# Edits to a minibinder against Sjögren's syndrome/scleroderma autoantigen 1

The target was Sjögren's syndrome/scleroderma autoantigen 1 from the TACK group, possibly a single domain of the protein.

Target sequence: MHKEDDNETIKRMANLLRQGATLTDISCPACASPLFRLEDQTLWCEKDKKKVVVIKNEKGEKEICNQKYNKIERTLLSKVEKLQIRIEETENVDEIQKLSSALSEVLNTLEKVKKMKS

Starting binder sequence: SPDIKELIEDAMALVIAAKQQKSEKSIAMAVHLALKAIKILIEELEKQGSDAGELKRLYRRLERALDDFKRGRASMEELGEEAERVLEEVKRLQ

Predicted starting complex, target first:
């Protein structure tokens, strides 16, 4: 790491604090740096210059998902399209029920993913 | 110079914030950044031909405190307090 990079990192982190950000006990999953909570409540890794999204599961555990979020959304959208096509192609009632249930779960997951991006 | 004085103040602010969070990862990172800040100051003094002996002793003192913490011989509270004391001494030398 360049000496200039270290100086600028320290300065930018201190400036975040002066601007009202707070240091958190959450670590960036990519580099382990402490995350800052910005005014808009987003989590920010100053070392990586990236927004970090935290996904909570039903048990209250936090799972930090750094930037994989956009890839998951794109994958899920692709699956929605494929499931829709399969539902149109099949006439088997049992298969339609299975495909419709899968589509519903994917759509629910997509909604959760969209809420985590905001 | 003004930039170097701000660097030590910035490192102090990070140590204080990390202490308030009571997070081992945050304190270790803040101390690591404080060591880098002191190293930059040492290099600047040597570039000017000035004696950096006291700063080098403070650097080694903080480096040992971090090592003690990593080895389980010191608590995060002890590391944070030592880092603040070291940075206060660095500020006084400026």
């Amino acid at each position: 790491m360049h000496k200039e990079d270290d100086n600028e990192t320290i300065k930018r982190m201190a400036n975040l604090l002066r601007q009202g950000a707070t240091l958190t006990d959450i670590s960036c999953p990519a580099c382990a740096s402490p995350l800052f909570r910005l005014e808009d409540q987003t989590l920010w890794c100053e070392k990586d210059k990236k927004k970090v999204v935290v996904i909570k599961n039903e048990k209250g555990e936090k799972e930090i998902c750094n930037q994989k979020y956009n890839k998951i959304e794109r994958t899920l959208l692709s699956k929605v399209e494929k499931l829709q096509i399969r539902i149109e192609e099949t006439e088997n009632v049992d298969e339609i029920q299975k495909l419709s249930s899968a589509l519903s779960e994917v759509l629910n997951t997509l909604e959760k993913v969209k809420k985590m991006k905001s | 110079s003004p930039d170097i004085k701000e660097l030590i103040e910035d490192a102090m602010a990070l140590v204080i914030a990390a202490k308030q969070q009571k997070s081992e990862k945050s304190i270790a990172m803040a101390v690591h950044l404080a060591l880098k800040a002191i190293k930059i100051l040492i290099e600047e003094l040597e570039k000017q031909g000035s004696d950096a002996g006291e700063l080098k002793r403070l650097y080694r003192r903080l480096e040992r405190a971090l090592d003690d913490f990593k080895r389980g011989r010191a608590s995060m509270e002890e590391l944070g307090e030592e880092a603040e004391r070291v940075l206060e001494e660095v500020k006084r030398l400026q």

All structures and changes in binding described here were computed predictions rather than measurements.

## Mutant 1. Leu14Ala

Leu14, in the binder's first helix, packed against target Met13 and Leu17. The Leu14Ala mutant was predicted to bind more weakly than the starting design, which remained the current lead. It could not be placed on the target with confidence. Trimming leucine to a methyl group probably removed hydrophobic contact that the interface depended on.

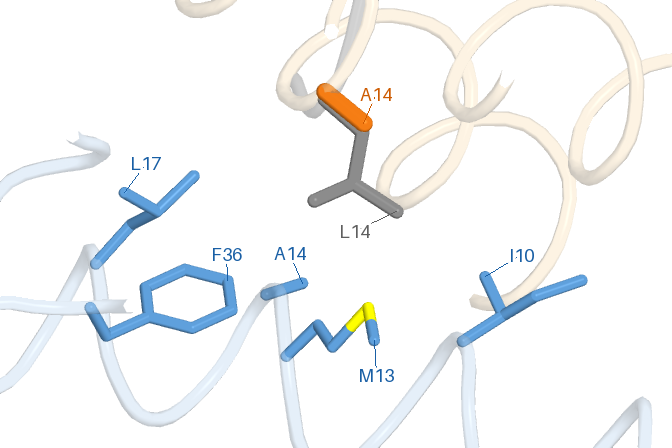
Leu14Ala laid onto the earlier pose near target Met13, Leu17 and Phe36, with the old side chain in gray, the new one in orange and target residues in blue. Only one of the repeated predictions is pictured each time, with dashes for its possible hydrogen bonds; the text goes by what most predictions agree on, which may be fewer bonds.

## Mutant 2. Asp10Ile + Leu14Arg + Ala18Leu + Ser26Tyr

In the binder's first helix, Asp10 packed on target Ala14 and formed a salt bridge with target Arg18, Leu14 lay against target Met13 and Leu17, and Ala18 grazed target Leu23. Ser26, in the second helix, hydrogen-bonded to the backbone of target Thr24. Modeling suggested that, with these edits, the binder lost much of its affinity, and they were dropped. No reliable pose emerged. Placing a charged arginine on a hydrophobic patch was a plausible cause, although the other three edits also added bulk and none was tested alone.

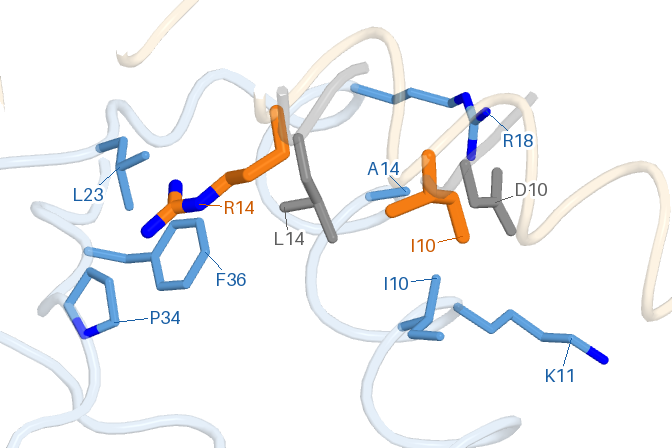
Leu14Arg and Asp10Ile laid onto the earlier pose near target Ile10, Ala14, Arg18 and Phe36.

## Mutant 3. Ala13Ile

Binder Ala13, in the first helix, only just reached target Leu17. With Ala13Ile, the binder ended up binding better in the prediction, and this mutant became the current lead. The isoleucine packed properly against that leucine, presumably covering nonpolar surface that alanine had been too short to bury.

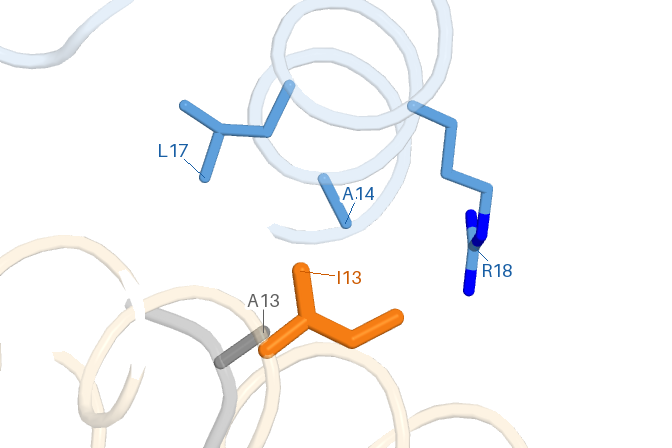
Ala13Ile with target Ala14, Leu17 and Arg18.

## Mutant 4. Gln21Val

Gln21, at the end of the binder's first helix, made only marginal contact with target Leu23 in the current lead. The Gln21Val mutant was expected to bind more strongly, and the edit was carried forward. Valine packed along the target loop at Leu23, Thr24 and Asp25. A compact nonpolar side chain probably fitted beside the leucine better than a flexible amide.

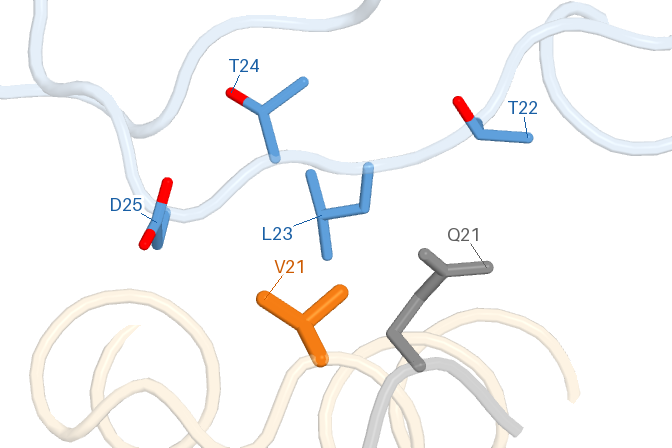
Gln21Val with target Thr22, Leu23, Thr24 and Asp25.

## Mutant 5. Ile40Asn + Glu43Met

In the binder's second helix, Ile40 packed on target Lys3 and Asn7, while Glu43 brushed target Lys3. Modeling suggested that the binder roughly retained its affinity after both edits, so the current lead was unchanged. Asn40 still packed on target Lys3 and now hydrogen-bonded to target Asn7, whereas Met43 remained peripheral. The new bond may have offset lost nonpolar contact, but the two edits could also have masked one another.

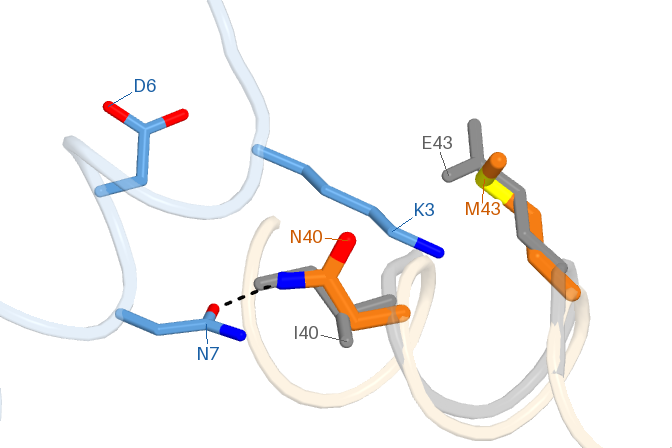
Ile40Asn and Glu43Met with target Lys3, Asp6 and Asn7.

## Mutant 6. Asp10Ala + Ser26Ala + Lys47Glu + Glu81Arg

Binder Asp10 packed on target Ile10 and Ala14 and paired with target Arg18. Binder Ser26 touched target Leu23 and hydrogen-bonded to the backbone of target Thr24. Lys47 in the binder's second helix and Glu81 in its fourth had no persistent target contacts. With all four edits, the modeled binder ended up binding better and became the current lead.

Ala10 packed on target Ile10 and Lys11, Ala26 packed on target Asp25, and Glu47 formed a salt bridge with target Lys3. Arg81 still made no lasting contact, and binder Val21 lost touch with target Thr24 and Asp25. The charge reversal at position 47 plausibly helped, but no single edit could be credited. The former salt bridge and backbone hydrogen bond appeared dispensable in this combination.

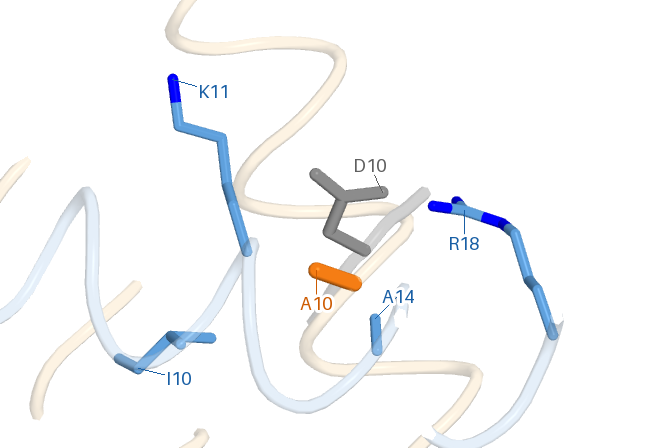
Asp10Ala with target Ile10, Lys11, Ala14 and Arg18.

## Mutant 7. Met29Phe

Met29, in the binder's second helix, packed against target loop residues Asp25, Ser27 and Pro34. The Met29Phe mutant was predicted to bind more weakly than the current lead and was set aside. The ring kept target Pro34 but exchanged the other partners for target Met13 and Ser33. Binder Leu14 also lost target Phe36, and binder Ser23 lost its hydrogen bond to target Asp25. Flexible methionine probably followed the loop surface better than a rigid ring could.

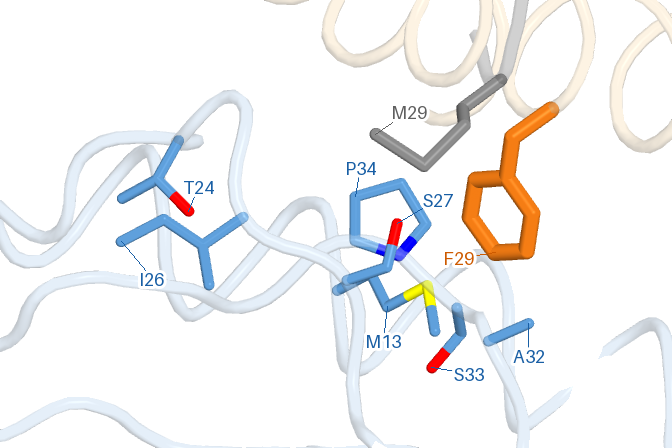
Met29Phe with target Met13, Ser27, Ser33 and Pro34.

## Mutant 8. Ile40Gln

Binder Ile40 rested on target Lys3, Asp6 and Asn7. Modeling suggested that, upon Ile40Gln, the binder lost a great deal of affinity, and the edit was rejected. Glutamine hydrogen-bonded to target Asn7 but retained none of the isoleucine's packing. The shorter asparagine in mutant 5 had bonded to the same residue while staying against target Lys3, so the extra methylene may have made the amide too long for a close fit.

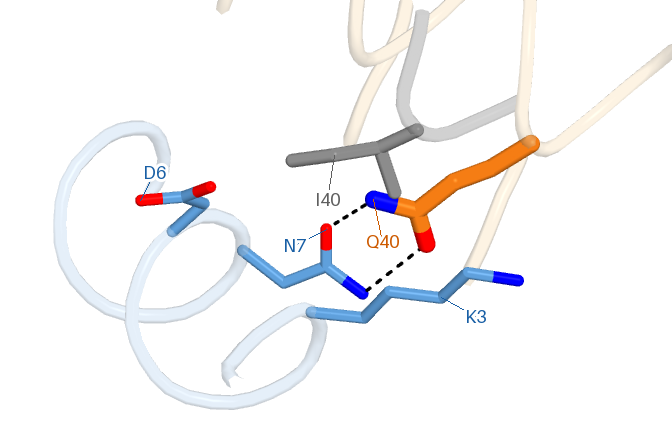
Ile40Gln with target Lys3, Asp6 and Asn7.

## Mutant 9. Ala37Val

Ala37, in the binder's second helix, lightly touched target Ile10. With Ala37Val, predicted binding ended up far worse, and alanine was kept. Valine did pack on target Ile10, but binder Ala10 lost contact with target Lys11, and binder Ile40 with target Lys3. The branched side chain may have wedged the helices apart where there was room for little more than a methyl group.

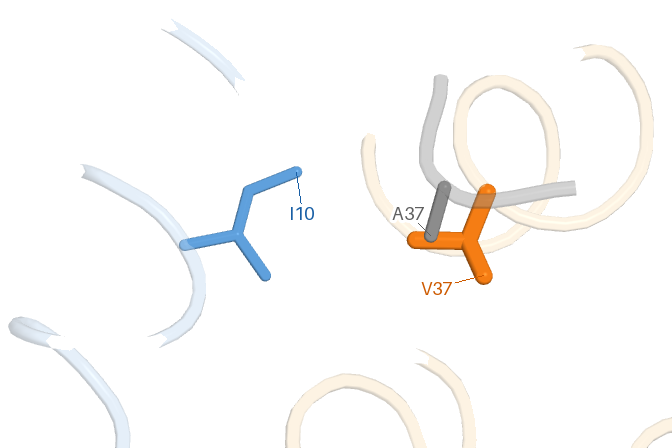
Ala37Val with target Ile10.

## Mutant 10. Lys36Thr + Ile40Asn

Lys36, in the binder's second helix, formed a salt bridge with target Asp6 but also lay near a positively charged target lysine. One turn along, binder Ile40 packed on target Lys3, Asp6 and Asn7. The double mutant was expected to bind more strongly and became the current lead.

Thr36 packed on target Asp6 and Ile10. Asn40 packed on target Lys3 and hydrogen-bonded both to that residue's backbone and to target Asn7. Shorter side chains and the removal of a charge repulsion may have let the helices fit more closely. Because Ile40Asn had given no gain alongside Glu43Met in an earlier background, the benefit could only be assigned to the pair.

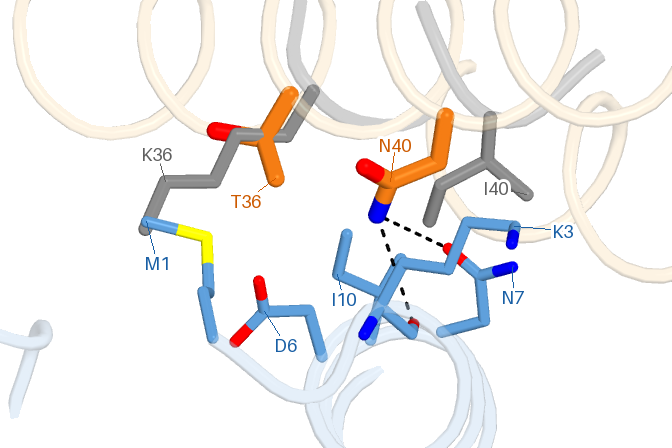
Lys36Thr and Ile40Asn with target Lys3, Asp6, Asn7 and Ile10.

## Mutant 11. Lys19Arg

Lys19, in the binder's first helix, had no stable contact with the target. Modeling suggested that affinity was retained upon Lys19Arg, and the edit was not adopted. Arginine also stayed clear of the target, as was reasonable for a charge-preserving exchange outside the interface.

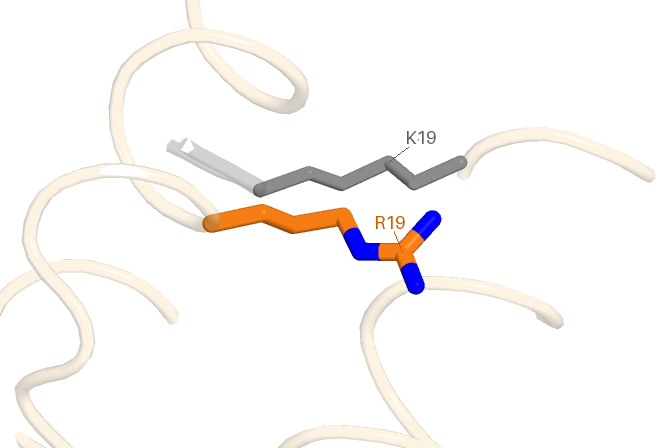
Lys19Arg, with no target residue close enough to be drawn.

## Mutant 12. Glu44Asn

Glu44, in the binder's second helix, skimmed target Lys3. With Glu44Asn, the binder ended up with about the same predicted binding, leaving the current lead in place. Asn44 hydrogen-bonded to target Lys3, and binder Glu43 packed against that lysine too. Such contacts at the exposed rim probably gained little over contact with water.

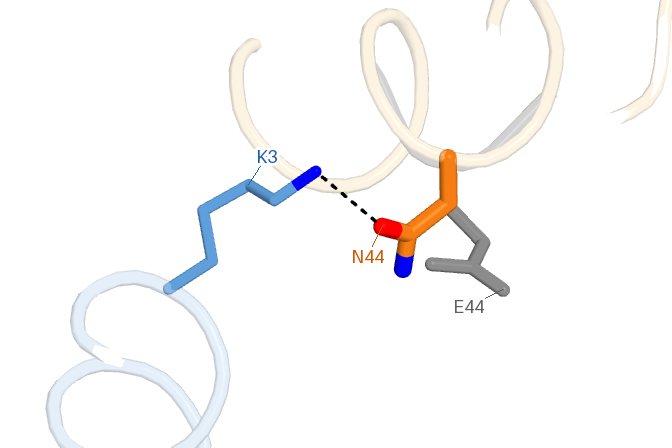
Glu44Asn with target Lys3.

## Mutant 13. Ile38Thr

Ile38, in the binder's second helix, did not engage the target. The Ile38Thr mutant was predicted to bind far more weakly than the current lead and was discarded. Threonine made no target contact either, yet binder Glu6 and Ala10 lost target Lys11, and binder Ile13 lost target Ala14. The effect seemed indirect: a smaller, polar residue may have loosened the binder's core and disturbed the alignment of its helices.

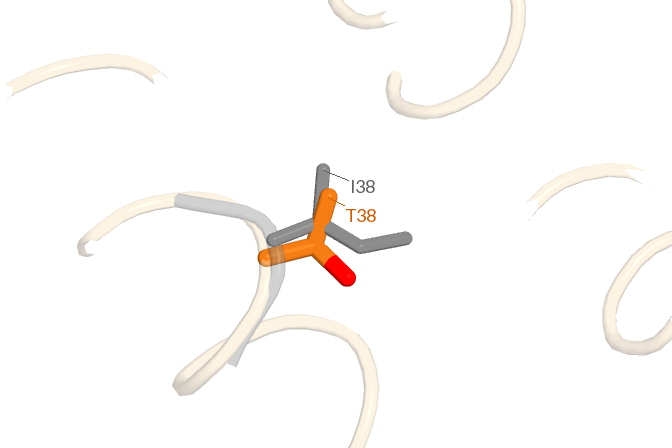
Ile38Thr, with the old binder laid onto the new pose and no target residue close enough to be drawn.

## Mutant 14. Ile27Val

Ile27, early in the binder's second helix, lacked any steady target partner. Modeling suggested that the binder kept its affinity upon Ile27Val, and the current lead stood. Valine added no contacts, and the loss of one methyl group was apparently easy to accommodate.

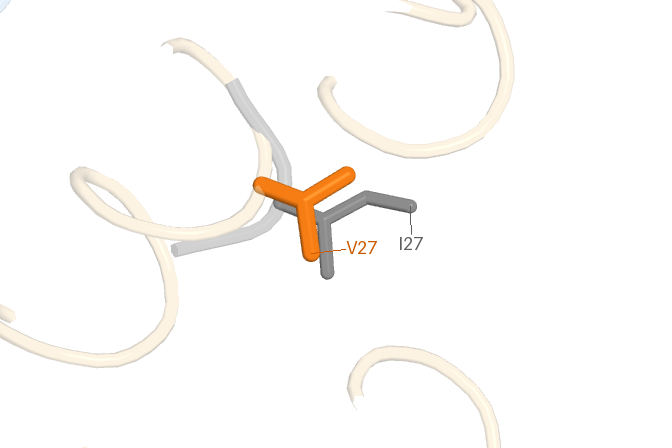
Ile27Val, with no target residue near enough to show.

## Mutant 15. Asp67Asn

Asp67 sat in the binder's third helix, outside the interface. With Asp67Asn, modeled binding ended up about the same as before, and the edit was not retained. Asparagine likewise made no target contact, suggesting that the charge here mattered little.

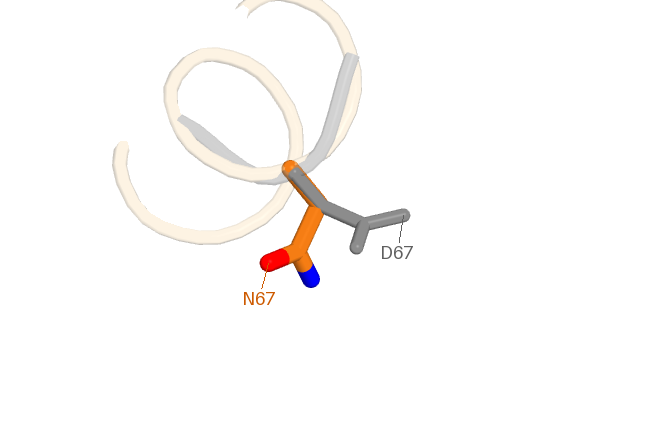
Asp67Asn, with no target residue within drawing distance.

## Mutant 16. Met76Phe

Met76, in the binder's fourth helix, made no sustained contact with the target. The Met76Phe mutant was expected to bind on par with the current lead and did not replace it. The ring did not reach the target, and the loss of packing between binder Lys25 and target Asp25 had no evident cost.

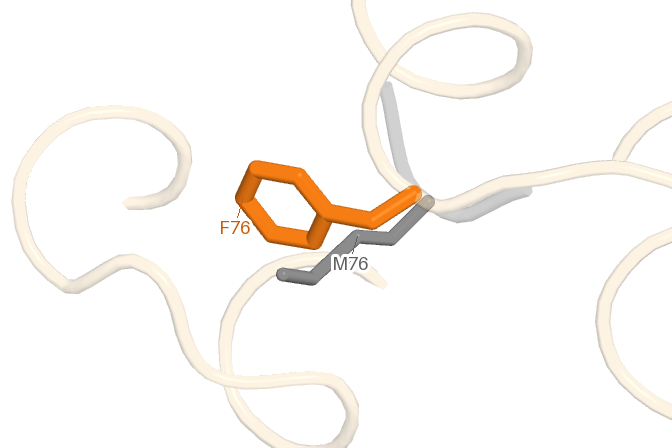
Met76Phe, with no target residue close enough to be drawn.

## Mutant 17. Leu14Phe

In the current lead, binder Leu14 packed on target Met13 and Phe36. Modeling suggested that, upon Leu14Phe, the binder suffered a large loss of affinity, so leucine stayed. The ring kept both partners and also reached target Ile10, Leu17 and Leu23. However, binder Ala10, Met29 and Thr36 lost their respective contacts with target Lys11, Ser27 and Asp6. Together with the alanine result, this suggested a site sized for leucine, where a larger group gained local contact at the expense of the wider fit.

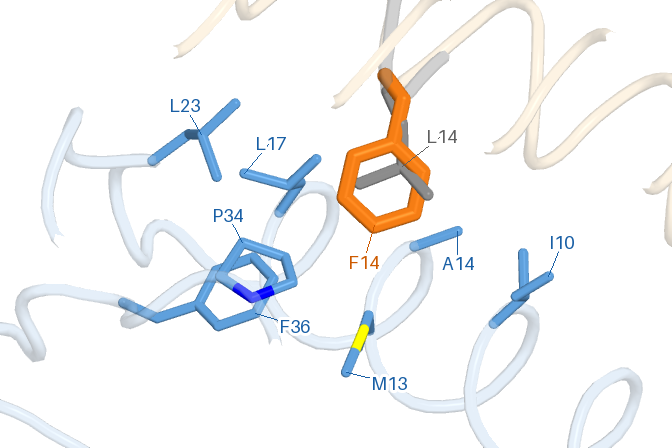
Leu14Phe with target Ile10, Met13, Leu17, Leu23 and Phe36.

## Mutant 18. Ala10Gln + Thr36Asn + Ala37Gly + Glu43Gln

Binder Ala10 packed on target Ile10 and Lys11, and binder Thr36 on target Asp6 and Ile10. Binder Ala37 grazed target Asn7 and Ile10, while binder Glu43 brushed target Lys3. With these edits, the binder ended up binding far worse in the prediction, and none was kept.

The pose shifted. Gln10 packed on target Lys11 and Ala14 and hydrogen-bonded to target Asn15, but Asn36 scarcely reached target Asn7, and Gly37 and Gln43 had no lasting contacts. Binder Leu7 also left target Asn7 and Ile10. Lost packing around target Ile10 was a likely cause, and glycine may have weakened the helix, but the individual effects could not be separated.

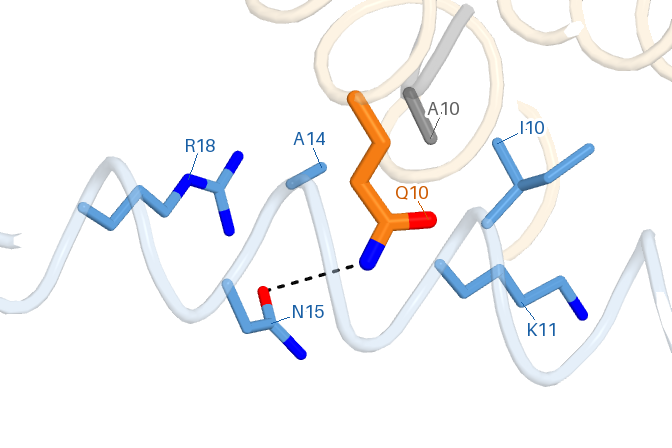
Ala10Gln with target Ile10, Lys11, Ala14, Asn15 and Arg18.

## Mutant 19. Lys22Gly

Lys22, in the loop joining the binder's first two helices, had no regular target contact. The Lys22Gly mutant was predicted to bind on par with the current lead and was not taken forward. Glycine made no contact either, and the loop presumably tolerated the added flexibility.

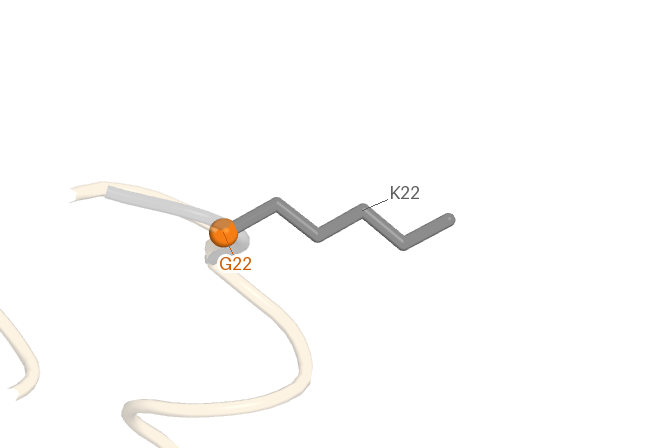
Lys22Gly, with no target residue near enough to show.

## Final design and the target's preferences

The best design was mutant 10, which carried Asp10Ala + Ala13Ile + Gln21Val + Ser26Ala + Lys36Thr + Ile40Asn + Lys47Glu + Glu81Arg. It was predicted to bind far better than the starting design, with a confidently modeled interface.

Final binder sequence: SPDIKELIEAAMILVIAAKQVKSEKAIAMAVHLALTAIKNLIEELEEQGSDAGELKRLYRRLERALDDFKRGRASMEELGREAERVLEEVKRLQ

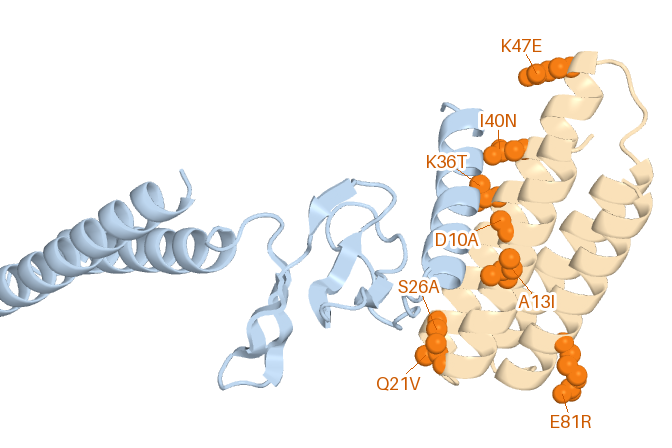
The final complex, with the target in pale blue, the binder in pale orange and the side chains that differ from the start as orange spheres.

The predictions favored a closely fitted nonpolar face on the binder's first helix. Leu7 and Ala10 met target Ile10, Leu14 met target Met13 and Phe36, and Ile13, Ala17 and Val21 covered target Leu17 and Leu23. Isoleucine at binder position 13 and valine at 21 each helped on their own, while position 14 preferred leucine to both smaller and larger side chains.

Along the binder's second helix, the predictions favored flexible Met29 against the target loops at Asp25, Ser27 and Pro34, supported by binder Ser23, Ala26 and Leu33. Against the start of the target's helix, they favored the short polar pair Thr36 and Asn40, with a small Ala37 between them. Acidic binder residues Asp3 and Glu47 complemented target Lys11 and Lys3, respectively, although neither was tested alone.

The predictions argued against aromatic rings at binder positions 14 and 29, added bulk at 37, glutamine at 40 and replacement of the hydrophobic Ile38 with threonine. The other edits tested alone outside the interface changed little. Overall, a new contact was no guarantee of a predicted gain, and side chains that preserved the fit of both helices fared best.